The site on this 2Fe-2S iron-sulfur cluster-binding protein from Mycobacteriales poses a mixed chemical problem: a binder must cover uncharged loops and exposed backbone while accommodating many acidic side chains, which are costly to strip of water.

Target sequence: MTADPTVGGATDGKVTIVFDREQLSVPRRQGETLLESARRAGMTPPFSCEAGNCGTCMAKLLEGTATMRVNDALDDDEVAEGYVLTCQAVPDCDSVTVSYDED

The starting minibinder has 80 residues and meets the target with two helices: SLAKMRRLRELEAQLRRLRRLYARLQRRKRRFQAIIRNNPPGSPPAIKARVNLAKTLRMIRAVIEFYQRILREYIRVANQ

Predicted complex (target, then binder):
């Protein structure tokens, strides 16, 4: 599935999750982390400490931006490359794409 | 069933992801250990590397724990 129809013209964007070469999208919700969006999209989520310190929820932003509430796991180089802790990262923009397949 | 096979495939993908993360964390651990060996004790680089090493070891423990939990779930689902 290579295209995602626009979900309601009145909503504020979408979150697209890439995992195991599949793409899932859901409407963005204010204040929701990327990991929460992945769960809502039906993805089997990575286990996470939920504290920002284990790194097991890491994924790479391919489009858009997000702010991590806490980052005690990724080093500066990983953040510069676009990696985020999805358990802590909340989108800053209308549309964001994050991939768990990057390593 | 189709649901079972989809579940197993997704669990396998998570196991592969954790193996890649484990390998990355082992490389990070070795890097910080080398920094500690190659700098005077108490120097700023050695202090920073010890902090980062401790974080890395915590992350490795979490990866191992989660890997074992996913593997147990995989076996449970496979035996349904």
């Amino acid at each position: 599935m290579t295209a995602d129809p626009t979900v309601g013209g009145a909503t504020d964007g979408k979150v697209t999750i890439v995992f195991d070469r599949e793409q899932l999208s859901v409407p963005r919700r204010q204040g929701e982390t990327l990991l929460e969006s992945a769960r809502r999209a039906g993805m089997t989520p990575p286990f996470s400490c939920e504290a920002g310190n284990c790194g097991t929820c890491m994924a790479k932003l391919l489009e858009g931006t997000a702010t991590m509430r806490v980052n005690d796991a990724l080093d500066d180089d990983e953040v510069a490359e676009g990696y985020v802790l999805t358990c802590q990262a909340v989108p800053d923009c209308d549309s964001v794409t994050v991939s768990y397949d990057e390593d | 069933s189709l649901a079972k096979m989809r579940r197993l495939r997704e669990l396998e993908a998570q196991l592969r992801r954790l193996r890649r993360l484990y390998a990355r964390l082992q490389r990070r651990k070795r890097r910080f250990q080398a920094i500690i060996r190659n700098n005077p004790p108490g120097s700023p680089p050695a202090i920073k590397a010890r902090v980062n090493l401790a974080k890395t070891l915590r992350m490795i423990r979490a990866v191992i724990e989660f890997y074992q939990r996913i593997l147990r779930e995989y076996i449970r689902v496979a035996n349904q």

Every structure and binding outcome here comes from computation, with no experiment behind it. Each trial modifies the working design, meaning the best variant so far, and replacements always refer to the binder.

## Trial 1

What does R7N/R28D/F66R, spanning both helices, do to the starting design?

Prediction: The variant is a far poorer predicted binder and cannot be placed reliably. Originally, R28 pairs with target E78 and hydrogen-bonds to the A73 backbone, while F66 covers target F47, S48 and T56. Acid facing acid and a buried charge are both plausible penalties. R7 has little contact to lose.

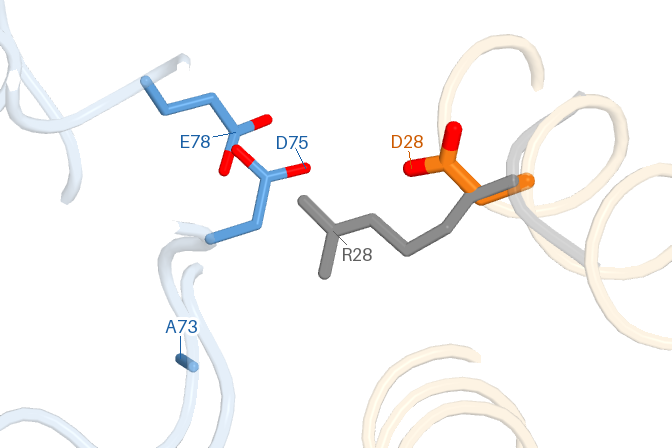
R28D laid onto the earlier pose near target A73, D75 and E78, with the old side chain gray, the new one orange and the target blue. Each close-up shows one of several predicted models, with close polar atoms joined by dashes; the text goes by what most predictions agree on, which may be fewer bonds.

## Trial 2

How does K55H, on helix 2, fare?

Prediction: It is predicted to bind much worse. Lysine forms a salt bridge with target D72, which the shorter, mostly neutral histidine only grazes. Binder R58 also loses its salt bridge to D72 and its backbone hydrogen bonds, suggesting that K55 helps position its neighbour.

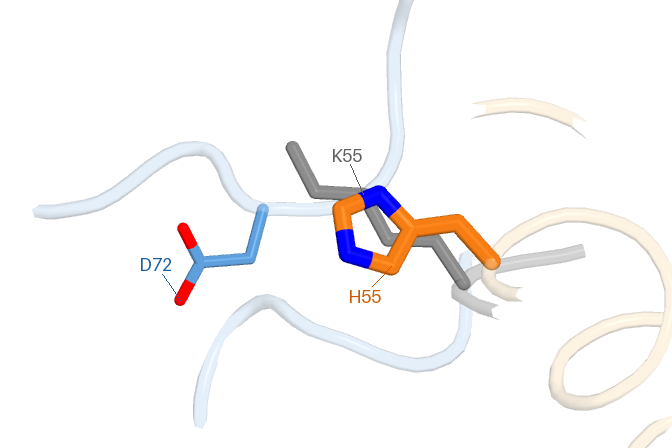
K55H beside target D72.

## Trial 3

What about K55Y at the same position?

Prediction: This replacement is predicted to be strongly deleterious, leaving no dependable pose. Tyrosine is longer than histidine, so together the results suggest that target D72 prefers a flexible cation to a ring.

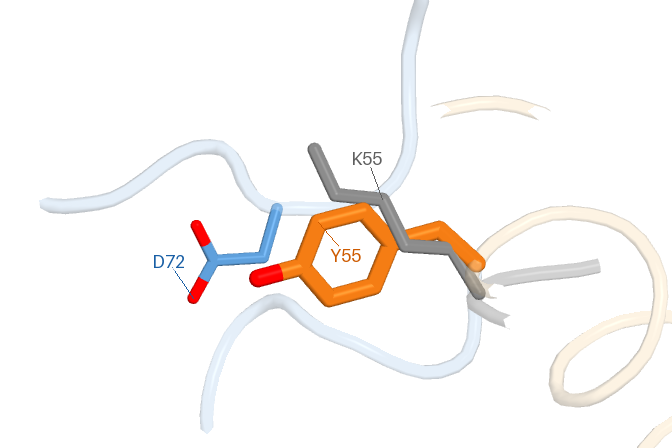
K55Y with target D72.

## Trial 4

What follows from L18V/R20Q/R69D, which lowers the positive charge on both helices?

Prediction: The variant is predicted to bind better and becomes the working design. Position 18 shifts its packing from target T56 to P46, Q20 gives up the salt bridge to target D103, and D69 leaves target F47. Binder F66 gains contact with P46, and R17 exchanges a backbone hydrogen bond to target T56 for one to Y100. These mixed changes do not clearly explain the gain.

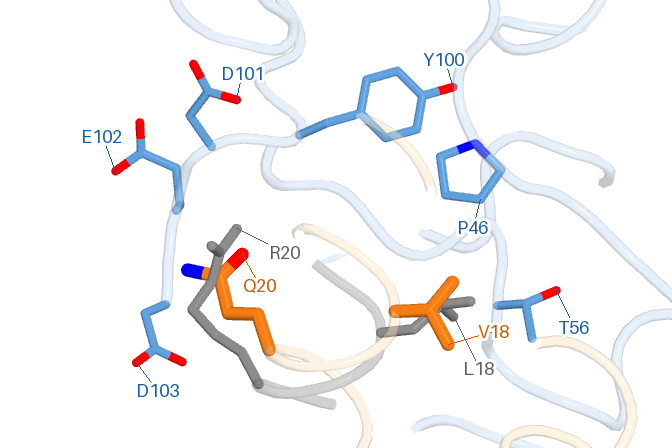
R20Q and L18V among target P46, T56, Y100 and D103.

## Trial 5

How does the working design respond to R27M/K55R/F66H?

Prediction: The result is a poorer predicted binder. M27 loses a salt bridge to target D103, and R55 keeps target A73 but leaves D72. H66 retains phenylalanine's packing partners and adds a hydrogen bond to the target F47 backbone, apparently without compensating.

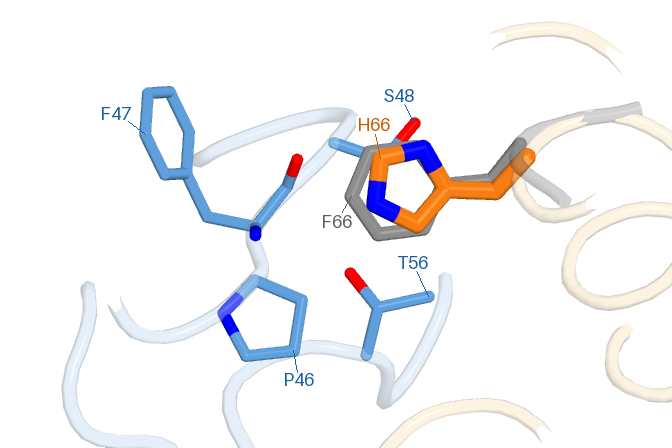
F66H against target P46, F47, S48 and T56.

## Trial 6

What is the effect of E10N/Q20Y/R24L, all on helix 1?

Prediction: It is predicted to bind far worse. N10 bonds to the target T44 backbone, and Y20 rests against target E102 and D103. However, L24 gives up arginine's salt bridges to target E78 and D103 and most of its packing on M58 and Y83, probably the main cost.

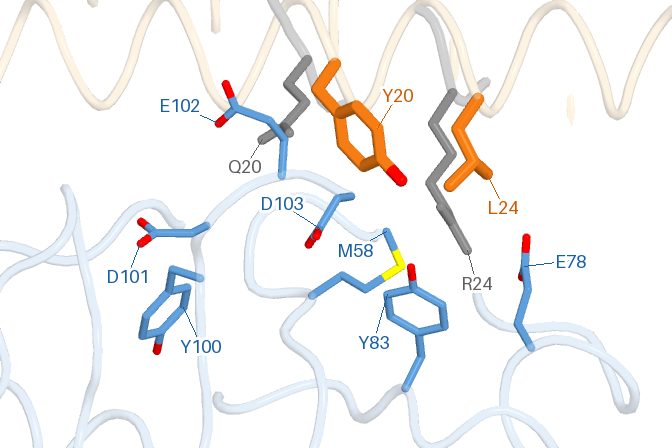
R24L and Q20Y near target M58, E78, Y83, E102 and D103.

## Trial 7

What happens with E10N/Q20H/F66V?

Prediction: The set is predicted to be highly deleterious. N10 and H20 hardly reach the target. Where F66 spans target P46, F47, S48 and T56, valine meets only T56, so it may be too short for this patch.

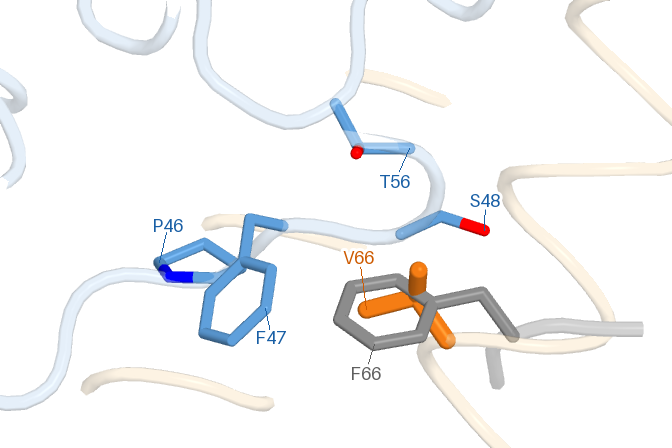
F66V beside target P46, F47, S48 and T56.

## Trial 8

Does R17K, exchanging cations in helix 1, make a difference?

Prediction: It is predicted to be about neutral, and R17 stays. Lysine preserves packing on target P46 and hydrogen bonds to the M58 and Y100 backbones, losing the bond to E102 but adding packing on Y100. Either long donor seems adequate.

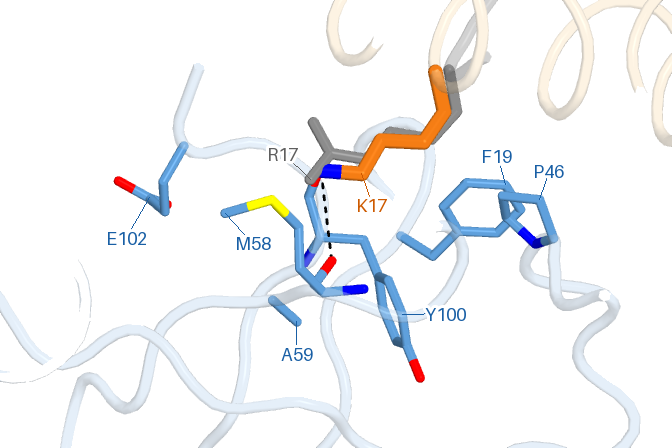
R17K among target P46, M58, Y100 and E102.

## Trial 9

How does R16F/R27A/R28V, which makes helix 1 more hydrophobic, compare?

Prediction: It is a much poorer predicted binder, with an uncertain placement. The arginines had formed salt bridges along the target: R16 with D20, R27 with D103, and R28 with D75 and E78. Nonpolar side chains cannot replace these, though each loss's share is unknown.

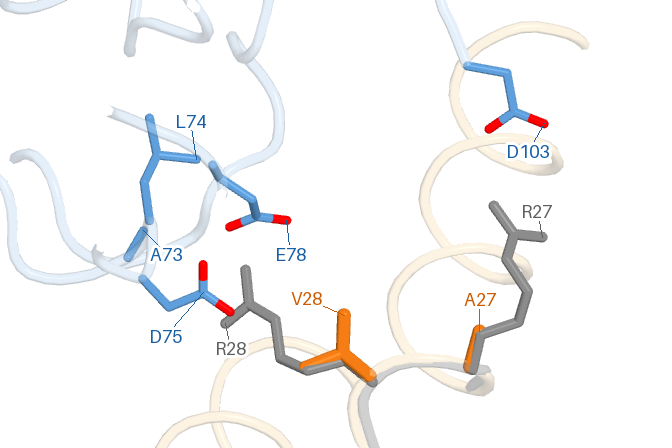
R28V and R27A laid onto the earlier pose near target A73, D75, E78 and D103.

## Trial 10

What does R16P do within helix 1?

Prediction: The variant is predicted to bind far worse, and no reliable complex emerges. Proline removes the salt bridge to target D20 and lacks the backbone NH that a helix uses, so the cause could be charge, shape or both.

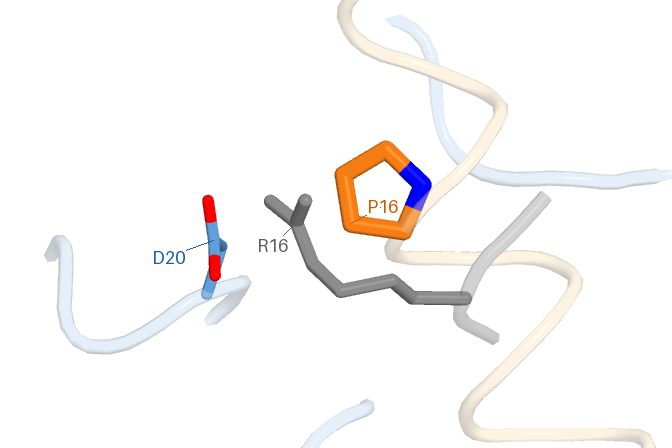
R16P next to target D20.

## Trial 11

What comes of R24A/R28V/R31V, along one face of helix 1?

Prediction: These replacements are predicted to be severely deleterious, and the pose is unresolved. The original arginines pair with target D75, E78 and D103. Small nonpolar groups probably leave those acids without partners.

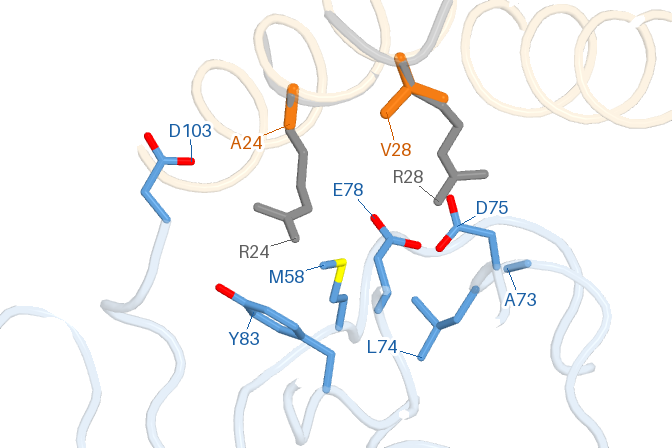
R24A and R28V overlaid on the earlier pose with target M58, D75, E78, Y83 and D103.

## Trial 12

Where does E10D/Q20K/R28M, which preserves net charge, stand?

Prediction: It is a far poorer predicted binder, lacking a trustworthy pose. D10 shortens a side chain that lies against target T44, K20 replaces a marginal contact, and M28 cannot form arginine's salt bridges to target D75 and E78. The location of charge seems to matter beyond its total.

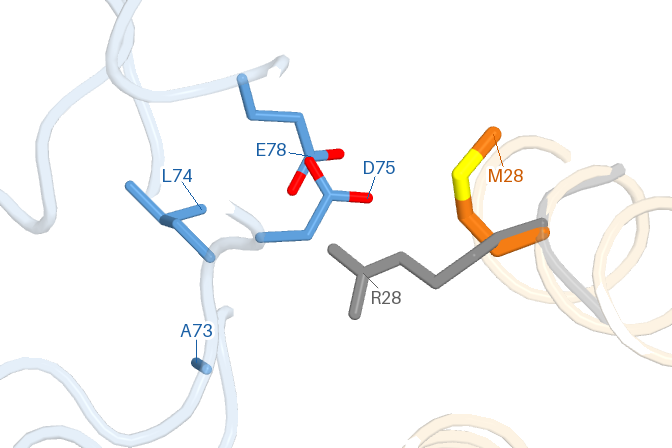
R28M laid onto the earlier pose beside target A73, D75 and E78.

## Trial 13

What results from V18L/Q20R/F66L, which restores two starting residues and changes helix 2?

Prediction: This is a better predicted binder, and all three replacements are carried forward. L18 stays on target P46, while R20 gains a salt bridge and a backbone hydrogen bond with target D101. L66 loses target S48 but holds P46, F47 and T56, so an aromatic ring appears unnecessary. Binder R17 also gains a salt bridge to target D103. No single replacement can be credited.

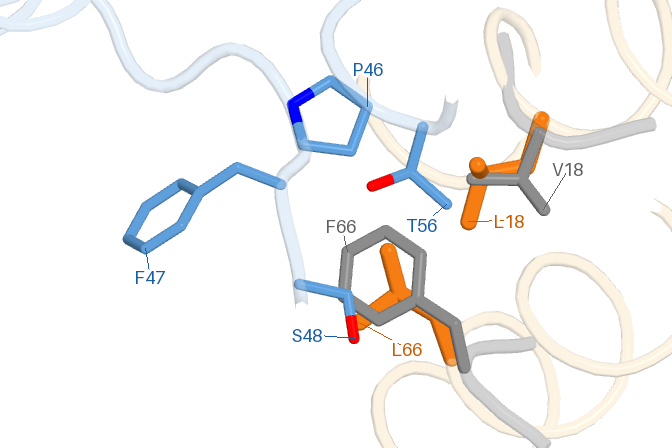
F66L and V18L against target P46, F47, S48 and T56.

## Trial 14

How does Q14S/R58Q/M59I, touching both helices, perform?

Prediction: It is predicted to bind much worse. S14 loses the hydrogen bond to the target T44 backbone, and Q58 those to the N53 and D72 backbones. I59 keeps target A73 but leaves C54 and G55. Reduced reach may be the common problem.

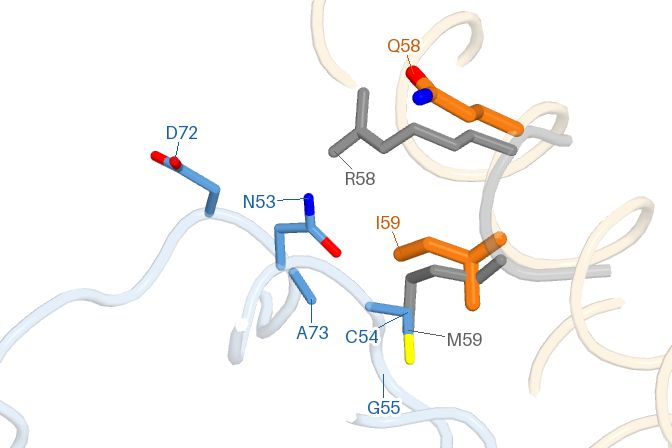
M59I and R58Q near target N53, C54, G55, D72 and A73.

## Trial 15

What is expected of R28E/R58G/A62G?

Prediction: The combination is predicted to be strongly deleterious. E28 puts a negative charge near target E78, formerly a salt-bridge partner. G58 loses the bonds to the target N53 and D72 backbones, and G62 loses packing on target C54. The glycines may also loosen helix 2.

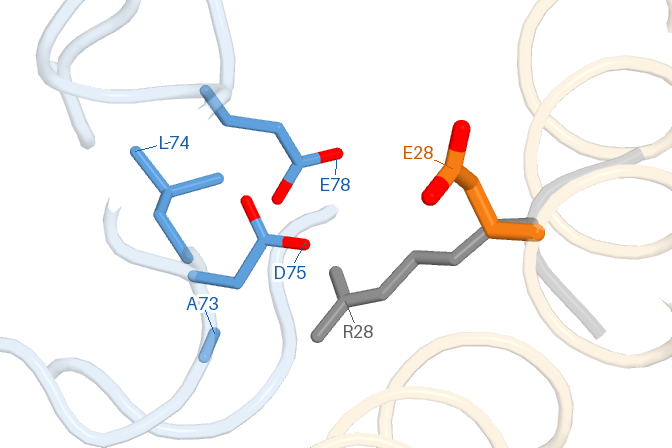
R28E with target A73, L74, D75 and E78.

## Trial 16

What does R24Y, an aromatic replacement on helix 1, change?

Prediction: It is predicted to be beneficial and enters the working design. Arginine's salt bridges to target E78 and D103 and its contact with Y83 disappear, but tyrosine lies against M58 and D103 and hydrogen-bonds to E78. Binder R20 now pairs with D103. Combining packing with a hydrogen-bond donor may be what counts, since the leucine and alanine tried here offer no such donor.

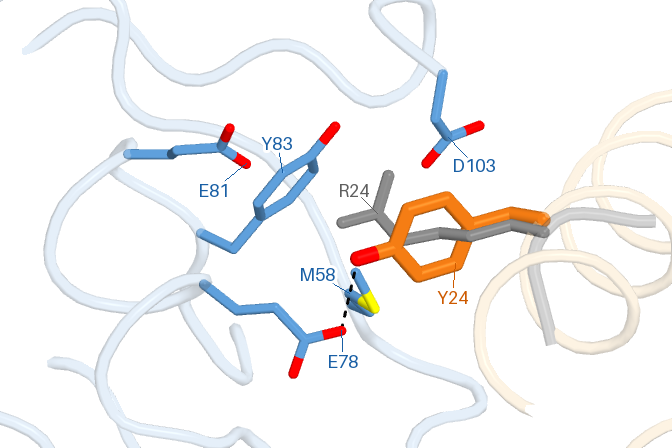
R24Y among target M58, E78, Y83 and D103.

## Trial 17

How does R16K/L18V/R28M, again on helix 1, turn out?

Prediction: The variant is a much poorer predicted binder with no settled placement. K16 keeps the charge that faced target D20, and V18 has already been tolerated against target P46. Suspicion therefore falls on M28, which cannot make arginine's bonds to target E78 and the A73 backbone.

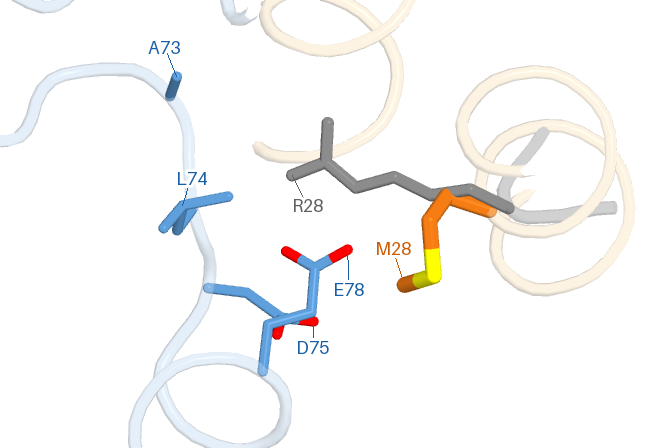
R28M overlaid on the earlier pose near target A73, D75 and E78.

## Trial 18

What happens when R20M/R28L/R58A makes three arginine positions nonpolar?

Prediction: The design is predicted to bind far worse, and its pose is doubtful. Each arginine had donated to the target backbone: R20 at D101, R28 at A73, and R58 at N53 and D72. Losing those bonds and the salt bridges to target D103 and E78 plausibly explains the decline.

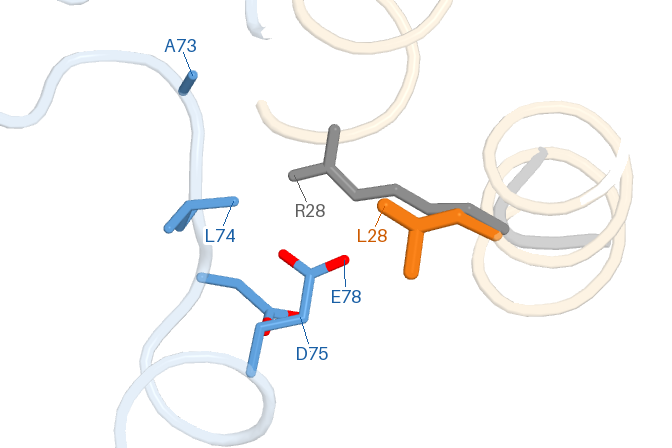
R28L laid onto the earlier pose with target A73, D75 and E78.

## What the target wants

The best design overall comes from trial 16. It differs from the start by R24Y/F66L/R69D and is a far better predicted binder.

Its sequence: SLAKMRRLRELEAQLRRLRRLYAYLQRRKRRFQAIIRNNPPGSPPAIKARVNLAKTLRMIRAVIELYQDILREYIRVANQ

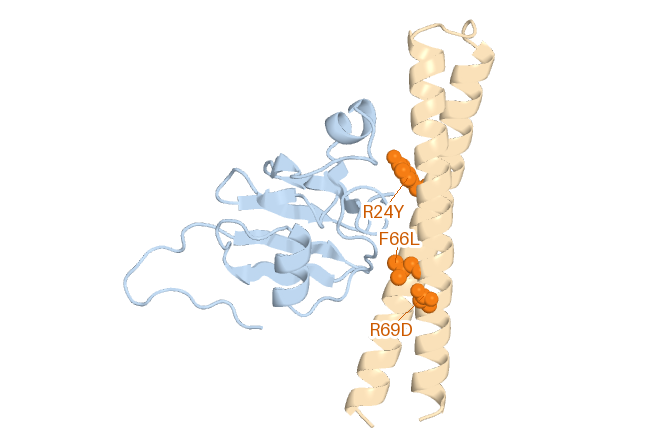
The whole final complex, with the target pale blue, the binder pale orange and the side chains of R24Y/F66L/R69D as orange spheres.

The predictions favor long, positively charged side chains that reach the target's acids and backbone carbonyls. On helix 1, R16 meets target D20, R17 and R20 meet D103, and R28 and R31 serve the region around D75 and E78. Lysine is tolerated at 17. Every variant lacking R28 is predicted to bind far worse, although that position is never changed alone. On helix 2, the favored residues are K55 against target D72 and R58 at the N53 and D72 backbones.

For the uncharged loops, the predictions favor nonpolar side chains with enough reach: L18 on target P46, M59 on C54 and A73, and leucine or phenylalanine at 66 across P46, F47 and T56. At binder position 24 they prefer tyrosine, which both packs and donates a hydrogen bond, to arginine. The best design has also shed R69, so positive charge is not needed everywhere.

The predictions argue against proline at 16 and histidine or tyrosine at 55. On the less direct evidence of combined replacements, they also disfavor acidic or nonpolar residues at 28, aliphatic ones at 24, shorter ones at 58, and small or polar ones at 66.